# Antibody Fv variants against a GTP-binding protein

The target was a GTP-binding protein from Alphaproteobacteria.

Target sequence: MTHIAQHLHDAFPEHSALIATLKIDDAHFQGLAEDFDALDQAIVHAEAGDDPATYERIEAMKKERLALLDTVAAYLAGKV

Starting Fv, numbered sequentially along each chain: VH: EVTLKESGPALVKPTQTLTLTCTFSGFFDDFAIKAAGWIRQPPGKALEWLANIEFDDEKSYNPSLKNRLTISKDTSKNQVVLTMTNMDPVDTATYYCARTVVGYFRVWGQGTMVTVSS VL: DIQMTQSPSSLSASVGDRVTITCLASEDITNFLAWYQQKPGKAPKLLIYAASTLNSGVPSRFSGSGSGTDYTLTISSLQPEDFATYYCQQAYTVPATFGGGTKVEIK

The predicted pose of the binder on its target:
């Protein structure tokens, strides 16, 4: 079983069934979910280190996560 | 699925400027084209990173190639462009563009071979 | 800059062998490490990111391990399609840097 972004389900609880379906049936959505998982894991990992030299990088990653969530939201809206 | 394709000249003369274009396709919005990078590989040699452009237009460049590189994007055309000045025969390589997530190169183009010779 | 030292530079192995490739970073990269596979004439393909997370579609015989400065790619049972060159890359800081590559050849 591939690692599927757990927080993606949390971000869109009203689309939980749709997300589960798209993770199986839609290669484009699978790519978005994998990108989100990689990014989310990187943020969690970087925050656990609590290194001031990485704070600017953590901020950049969080901005990227927000942009990816906007992309996912638009994609899900197009499927409803 | 997102795909990437490099385009540009196969032959460049020394001192000329190389312009390479990476075109993204199979994407329904501009997220993927906002975070991309360029990597090159001389024949039989290792991969060398050249430049990244992030989703928020933050740019980074290989310091060993300082001032020779410029990266930009045109989101209306789904394109990322690399310009490299003052080409030399040692710059002969296959040039790849790649979509980046957190500095990882997740999806690569097929690459384009650029030969620099008189 | 973070230097990535990959070893061995080449190895010969038979189908079914367990293969390990190491990558040493010149400083702690806190698991921001990727492994790529490249076949002749083809673009690299991402295998592993975050040191140990398998990319989608990558066979489970590939695994990544390590931490700090020391990282390992393992192929538990080498298959004919696994003969390729493998690269590590740190994603911890700019500039992005790659290892020198490990060519895995048929014995």
């Amino acid at each position: 079983m591939t690692h599927i972004a757990q927080h993606l389900h949390d971000a869109f609880p009203e689309h939980s069934a749709l997300i589960a379906t798209l993770k199986i049936d839609d290669a484009h959505f699978q790519g978005l979910a994998e990108d989100f998982d990689a990014l989310d894991q990187a943020i969690v990992h970087a925050e656990a280190g609590d290194d001031p030299a990485t704070y600017e990088r953590i901020e950049a990653m969080k901005k990227e996560r927000l942009a990816l969530l906007d992309t996912v939201a638009a994609y899900l809206a197009g499927k409803v | 699925e997102v795909t990437l394709k490099e385009s540009g000249p196969a032959l460049v003369k020394p001192t000329q400027t190389l312009t390479l274009t990476c075109t993204f396709s199979g994407f329904f919005d501009d997220f993927a084209i906002k975070a991309a990078g360029w990597i090159r590989q001389p024949p039989g040699k290792a991969l060398e990173w050249l430049a990244n452009i992030e989703f928020d237009d933050e740019k980074s460049y290989n310091p060993s190639l300082k001032n020779r590189l410029t990266i930009s994007k045109d989101t209306s055309k789904n394109q990322v462009v690399l310009t490299m000045t003052n080409m030399d025969p040692v710059d002969t390589a296959t040039y790849y563009c790649a979509r980046t997530v957190v500095g990882y190169f997740r999806v690569w183009g097929q690459g384009t071979m650029v030969t620099v010779s008189s | 800059d973070i230097q990535m030292t990959q070893s061995p530079s080449s190895l010969s192995a038979s189908v079914g062998d367990r293969v390990t490739i190491t990558c040493l970073a010149s400083e702690d990269i806190t698991n921001f490490l990727a492994w790529y596979q490249q076949k002749p004439g083809k673009a690299p393909k991402l295998l592993i990111y975050a040191a140990s997370t398998l990319n989608s579609g990558v066979p489970s015989r590939f695994s990544g391990s390590g931490s700090g400065t020391d990282y390992t790619l393992t192929i538990s049972s080498l298959q004919p399609e696994d003969f390729a060159t493998y690269y590590c890359q740190q994603a911890y800081t700019v500039p992005a840097t790659f290892g020198g590559g490990t060519k895995v050849e048929i014995k």

Nothing was measured; all structures and outcomes here were computed predictions.

## 1. VH position 106

The binder bearing R to S at VH position 106 was predicted to hold the target less well than the starting design. In CDR-H3, R106 had formed salt bridges with target E34 and D35, whereas the serine variant could not be placed reliably. A short, neutral side chain probably left that acidic pair without a partner. Arginine stayed.

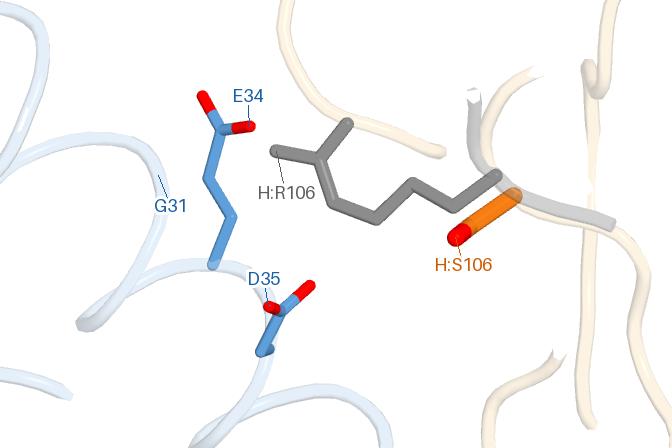
R to S at VH position 106 beside target G31, E34 and D35, with the old side chain gray, the new one orange and the target residues blue. Dashes in these pictures mark polar contacts in a single prediction; the description keeps to bonds found in a majority of the models.

## 2. VL positions 31 and 91

Introducing N to Q at VL position 31 and A to W at VL position 91 left predicted affinity about the same. Either amide only grazed target H45. VL W91 kept alanine's backbone hydrogen bond to target R57 and added packing against A42, without evident benefit. Neither substitution was kept.

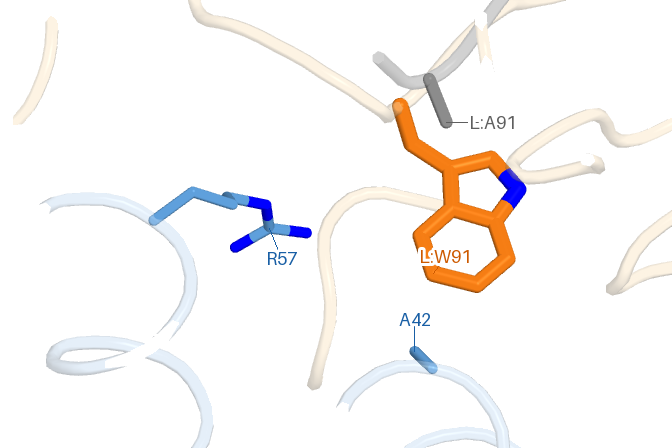
A to W at VL position 91, with target A42 and R57.

## 3. VL position 30

T to N at VL position 30 was a winner for predicted binding. In CDR-L1, threonine had made a backbone hydrogen bond to target H45, while asparagine only brushed G49 and D51. The gain may have been indirect, since VH V101 now met target A38 and VL F32 met target T54. This variant became the working design.

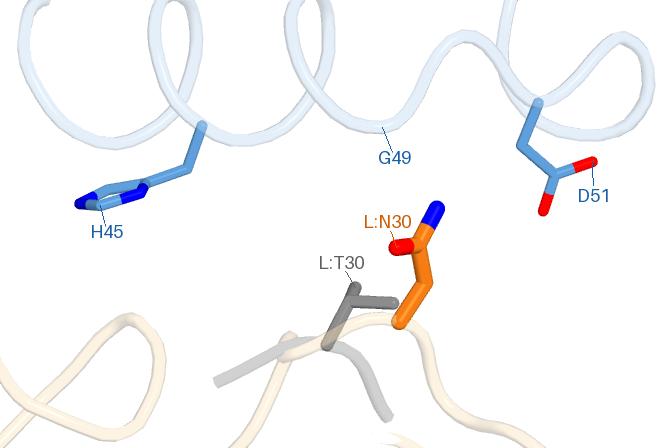
T to N at VL position 30, with target H45, G49 and D51.

## 4. VL position 92

With Y to N at VL position 92, the binder was expected to bind worse. The CDR-L3 tyrosine had rested against target D51 and T54, with a hydrogen bond to D51 and a backbone one to R57. Asparagine scarcely reached R57, and nearby VL F32 lost some packing, suggesting that the ring supported this edge of the interface. Tyrosine stayed.

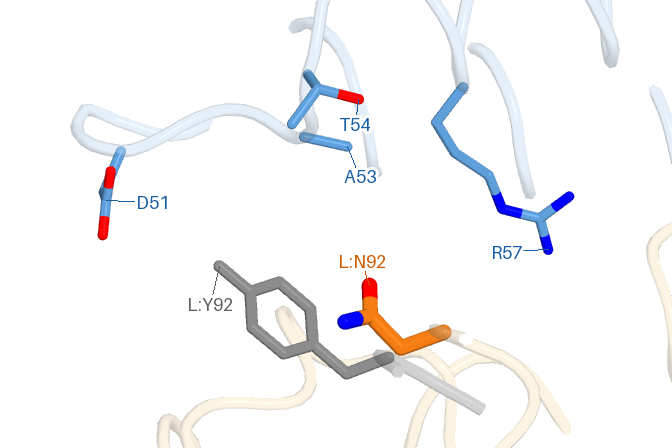
Y to N at VL position 92, with target D51, T54 and R57.

## 5. VH positions 31 and 99

The binder carrying F to Y at VH position 31 and R to D at VH position 99 was predicted to bind far worse than the working design. VH F31 had lain against target E64, A67 and L68, and VH R99 had paired with target D35. No dependable pose emerged for the variant. Repulsion between the aspartates was a plausible cause, though this step did not isolate it. Both substitutions were dropped.

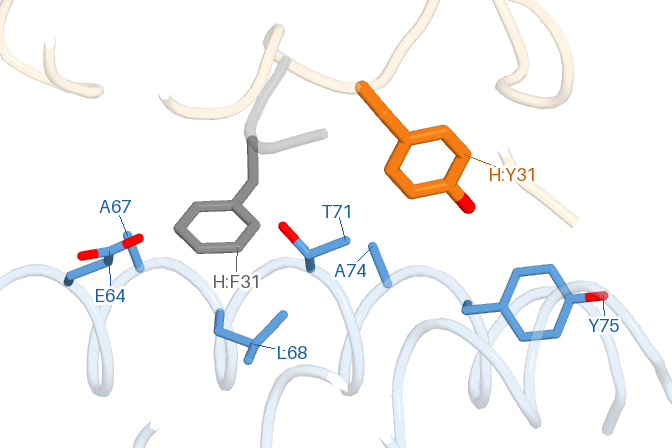
F to Y at VH position 31, laid onto the earlier design's pose, with target E64, A67, L68 and T71.

## 6. VH positions 28 and 35

Changing F to S at VH position 28 and A to L at VH position 35 roughly preserved modelled affinity. Serine gave up a faint contact with target H28, while leucine settled against target E64, which alanine had hardly reached. VH V102 also lost target A42, so small gains and losses may have cancelled. The working design was unchanged.

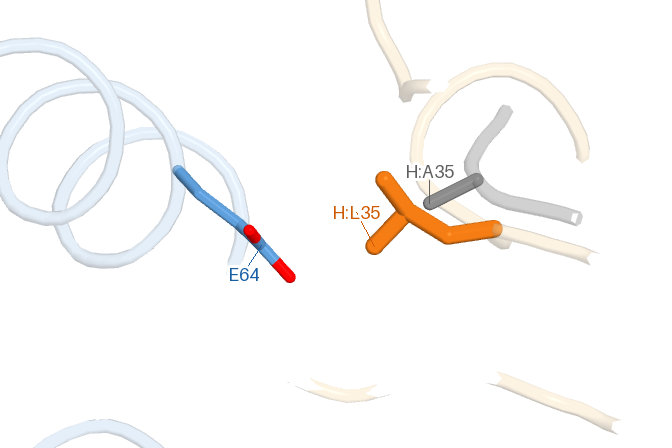
A to L at VH position 35, with target E64.

## 7. VH position 55 and VL position 92

F to E at VH position 55 with Y to N at VL position 92 was a heavy loser for predicted binding. VH F55 had covered target K63, E64 and A67, and VL Y92 had engaged target D51, T54 and R57; the variant's placement was uncertain. The drop exceeded that in step 4, suggesting an added cost from replacing a ring with an acid beside target E64. Neither was kept.

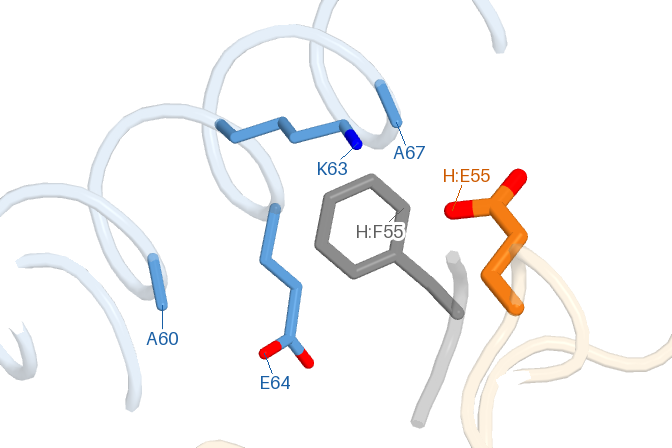
F to E at VH position 55, with target K63, E64 and A67.

## 8. VH position 31

With F to W at VH position 31, the binder was expected to bind about equally well. Tryptophan retained packing with target E64, A67 and L68, reached L32 and T71, and hydrogen-bonded to D35, while VH V101 lost target A38. The site apparently had room for a larger ring without rewarding it. The substitution was not carried forward.

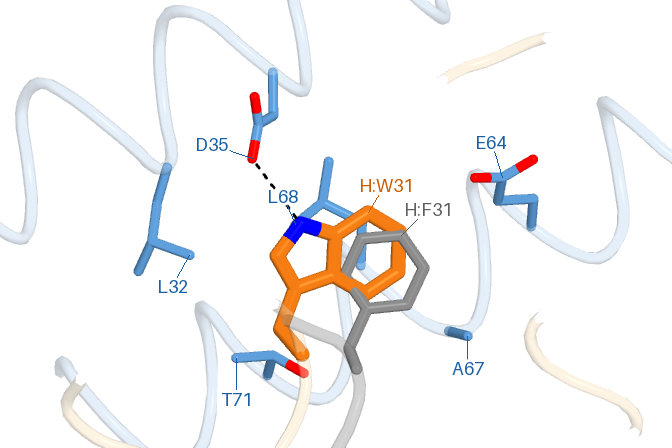
F to W at VH position 31, with target L32, D35, E64, A67, L68 and T71.

## 9. VL positions 32 and 55

The binder bearing F to L at VL position 32 and N to R at VL position 55 was predicted to grip the target far better. VL F32 had touched target A46, T54, R57 and M61, whereas leucine met only A42. In CDR-L2, arginine formed a salt bridge with target E34, where asparagine had lacked a stable partner. That charge pairing was a likely contributor, although neither substitution was tested alone. Both entered the working design.

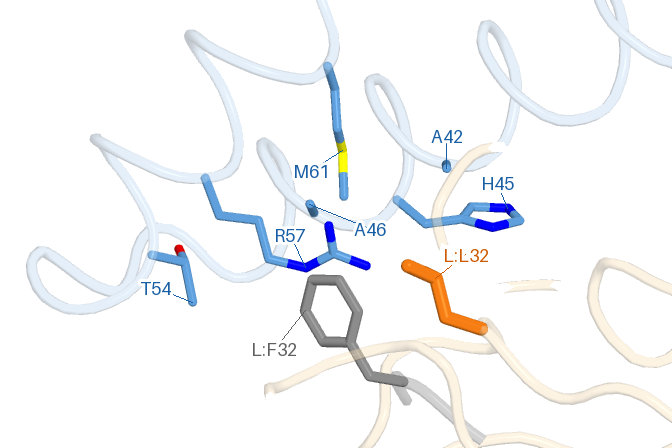
F to L at VL position 32, with target A42, A46, T54, R57 and M61.

## 10. VH position 31 and VL position 31

Introducing F to Y at VH position 31 and N to D at VL position 31 kept computed affinity about level. Tyrosine added a hydrogen bond to target E64 and retained L68 and T71, but lost A67. VL D31 leaned on target H45 as asparagine had. VH F28 gained packing while VH F27 and D29 lost target H28, possibly an even trade. The pair was set aside.

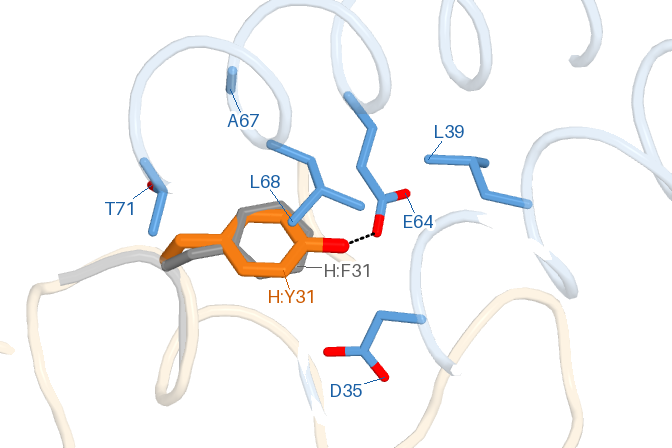
F to Y at VH position 31, with target E64, A67, L68 and T71.

## 11. VH position 101

V to A at VH position 101 was a major loss for predicted binding. The CDR-H3 valine had nestled against target D35 and L39, but alanine only skimmed D35 and E64. VH V102 also lost target M61, and VH R106 its bond to the target G31 backbone. Valine's branched side chain probably helped seat the whole loop, and it was retained.

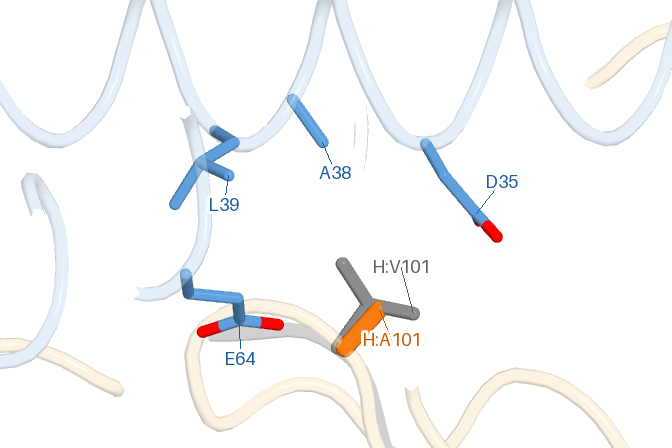
V to A at VH position 101, with target D35, L39 and E64.

## 12. VH position 31 and VL position 32

With F to Y at VH position 31 and L to F at VL position 32, the binder was expected to bind better. Tyrosine again added a hydrogen bond to target E64, and VH F28 gained target H28, A74 and Y75. The restored VL F32 kept leucine's contact with target A42 and added H45. Tyrosine had brought no net gain in step 10, so the VL ring may have mattered, but the credit could not be divided. Both were carried forward.

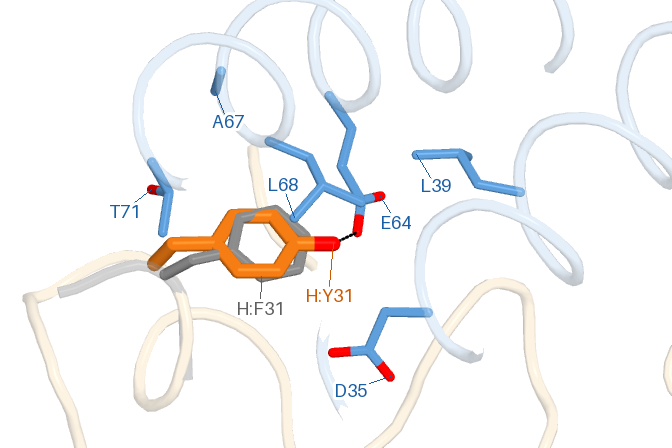
F to Y at VH position 31, with target D35, L39, E64, L68 and T71.

## 13. VH position 55

The binder bearing F to L at VH position 55 was predicted to hold the target far less well. Leucine touched target E64 and A67 just as phenylalanine had, so the local contacts did not explain the drop. VH V102 and R106 lost contacts elsewhere, hinting that the flat CDR-H2 ring helped position the Fv. Phenylalanine stayed.

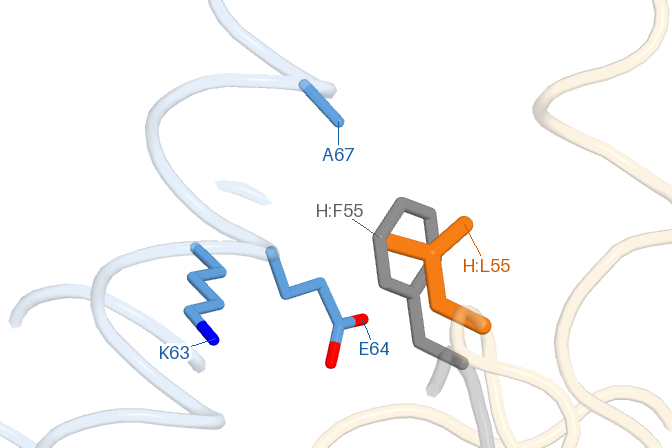
F to L at VH position 55, with target K63, E64 and A67.

## 14. VH positions 28 and 55

Introducing F to P at VH position 28 and F to Y at VH position 55 sharply lowered predicted affinity. Proline kept target H28 but gave up T71, A74 and Y75, and tyrosine lay against target K63 and E64 instead of E64 and A67. Proline's small size and constrained backbone may have suited CDR-H1 poorly, though its effect was not isolated. Both were discarded.

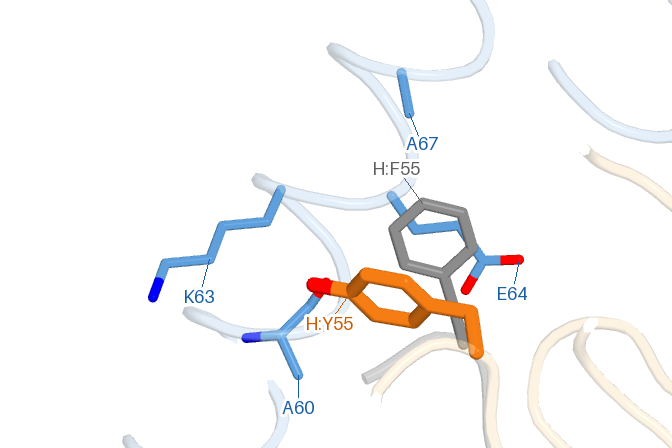
F to Y at VH position 55, with target K63, E64 and A67.

## 15. VH positions 55 and 56

F to Y at VH position 55 with D to Y at VH position 56 was roughly neutral for modelled binding. VH Y55 preserved the packing with target E64 and A67. VH Y56 rested on target K63 and hydrogen-bonded to its backbone, where aspartate had only grazed A60. The apparent tolerance of VH Y55 pointed toward proline as the problem in step 14. Neither substitution was adopted.

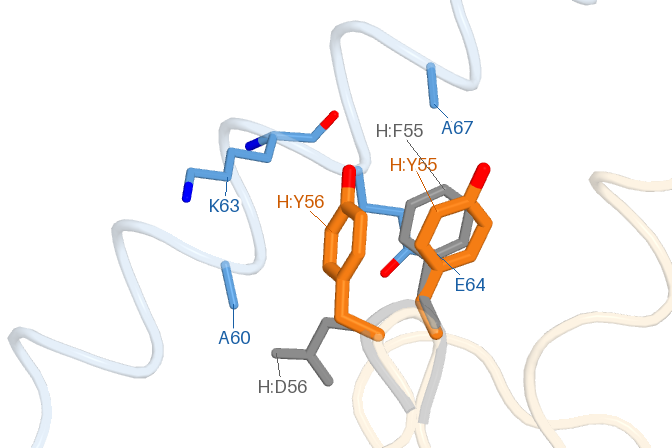
F to Y at VH position 55 and D to Y at VH position 56, with target A60, K63, E64 and A67.

## 16. VH position 55 and VL position 55

With F to R at VH position 55 and R to D at VL position 55, the binder was expected to bind worse. The new VH arginine kept packing with target E64 and A67 and added a salt bridge to E64. However, the VL bridge to target E34 disappeared, the pose shifted, and VH F28 lost target H28 and A74. The new charge pair seemingly could not offset these losses, and the working design stood.

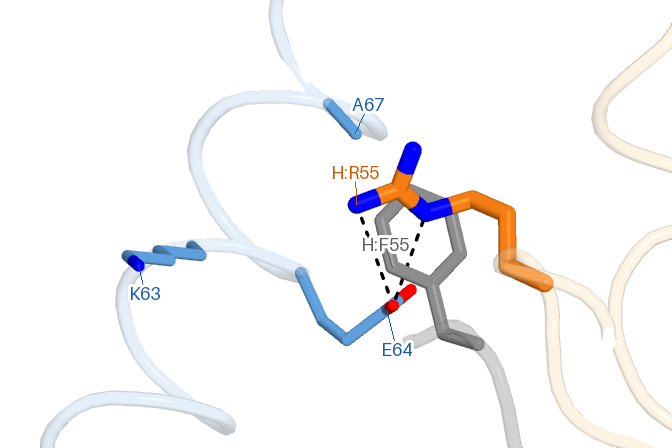
F to R at VH position 55, with target K63, E64 and A67.

## 17. VH position 31

The binder carrying Y to H at VH position 31 was predicted to bind far more weakly. Tyrosine had hydrogen-bonded to target E64 and lain against E64, L68 and T71, while histidine made no lasting contact. Its smaller, more polar ring probably could not fill a site that had accepted phenylalanine, tyrosine and tryptophan. Tyrosine stayed.

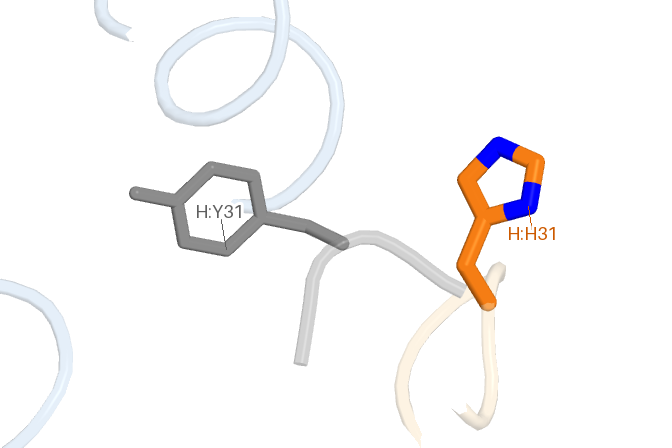
Y to H at VH position 31, with the old binder laid onto the new pose and no target residue near enough to draw.

## Final design and what the predictions favored

The best design came from step 12 and was predicted to bind far better than the start, with a confidently modelled interface. It carried F to Y at VH position 31, T to N at VL position 30 and N to R at VL position 55.

Final sequence: VH: EVTLKESGPALVKPTQTLTLTCTFSGFFDDYAIKAAGWIRQPPGKALEWLANIEFDDEKSYNPSLKNRLTISKDTSKNQVVLTMTNMDPVDTATYYCARTVVGYFRVWGQGTMVTVSS VL: DIQMTQSPSSLSASVGDRVTITCLASEDINNFLAWYQQKPGKAPKLLIYAASTLRSGVPSRFSGSGSGTDYTLTISSLQPEDFATYYCQQAYTVPATFGGGTKVEIK

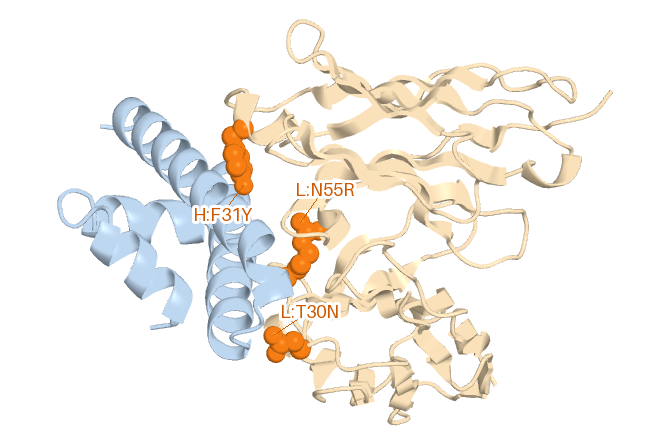
The whole final complex, with the target pale blue, the binder pale orange and side chains that differ from the start as orange spheres.

The predictions favored positive charge facing the target's acidic E34 and D35, supplied by VH R99, VH R106 and VL R55. Along the helical stretch from target E64 to Y75, they favored large aromatic rings at VH positions 31 and 55, and probably at 28 once it was packed there. In CDR-H3, VH V101 and V102 supplied branched, hydrophobic packing. On VL, asparagine was preferred to threonine at position 30 and tyrosine to asparagine at 92, with less certain support for phenylalanine at 32.

The predictions disfavored shortening VH R106 or V101, histidine at VH position 31 and leucine at VH position 55. Paired substitutions also cautioned against proline at VH position 28 and against acids at VH positions 55 and 99 or VL position 55, all near target carboxylates.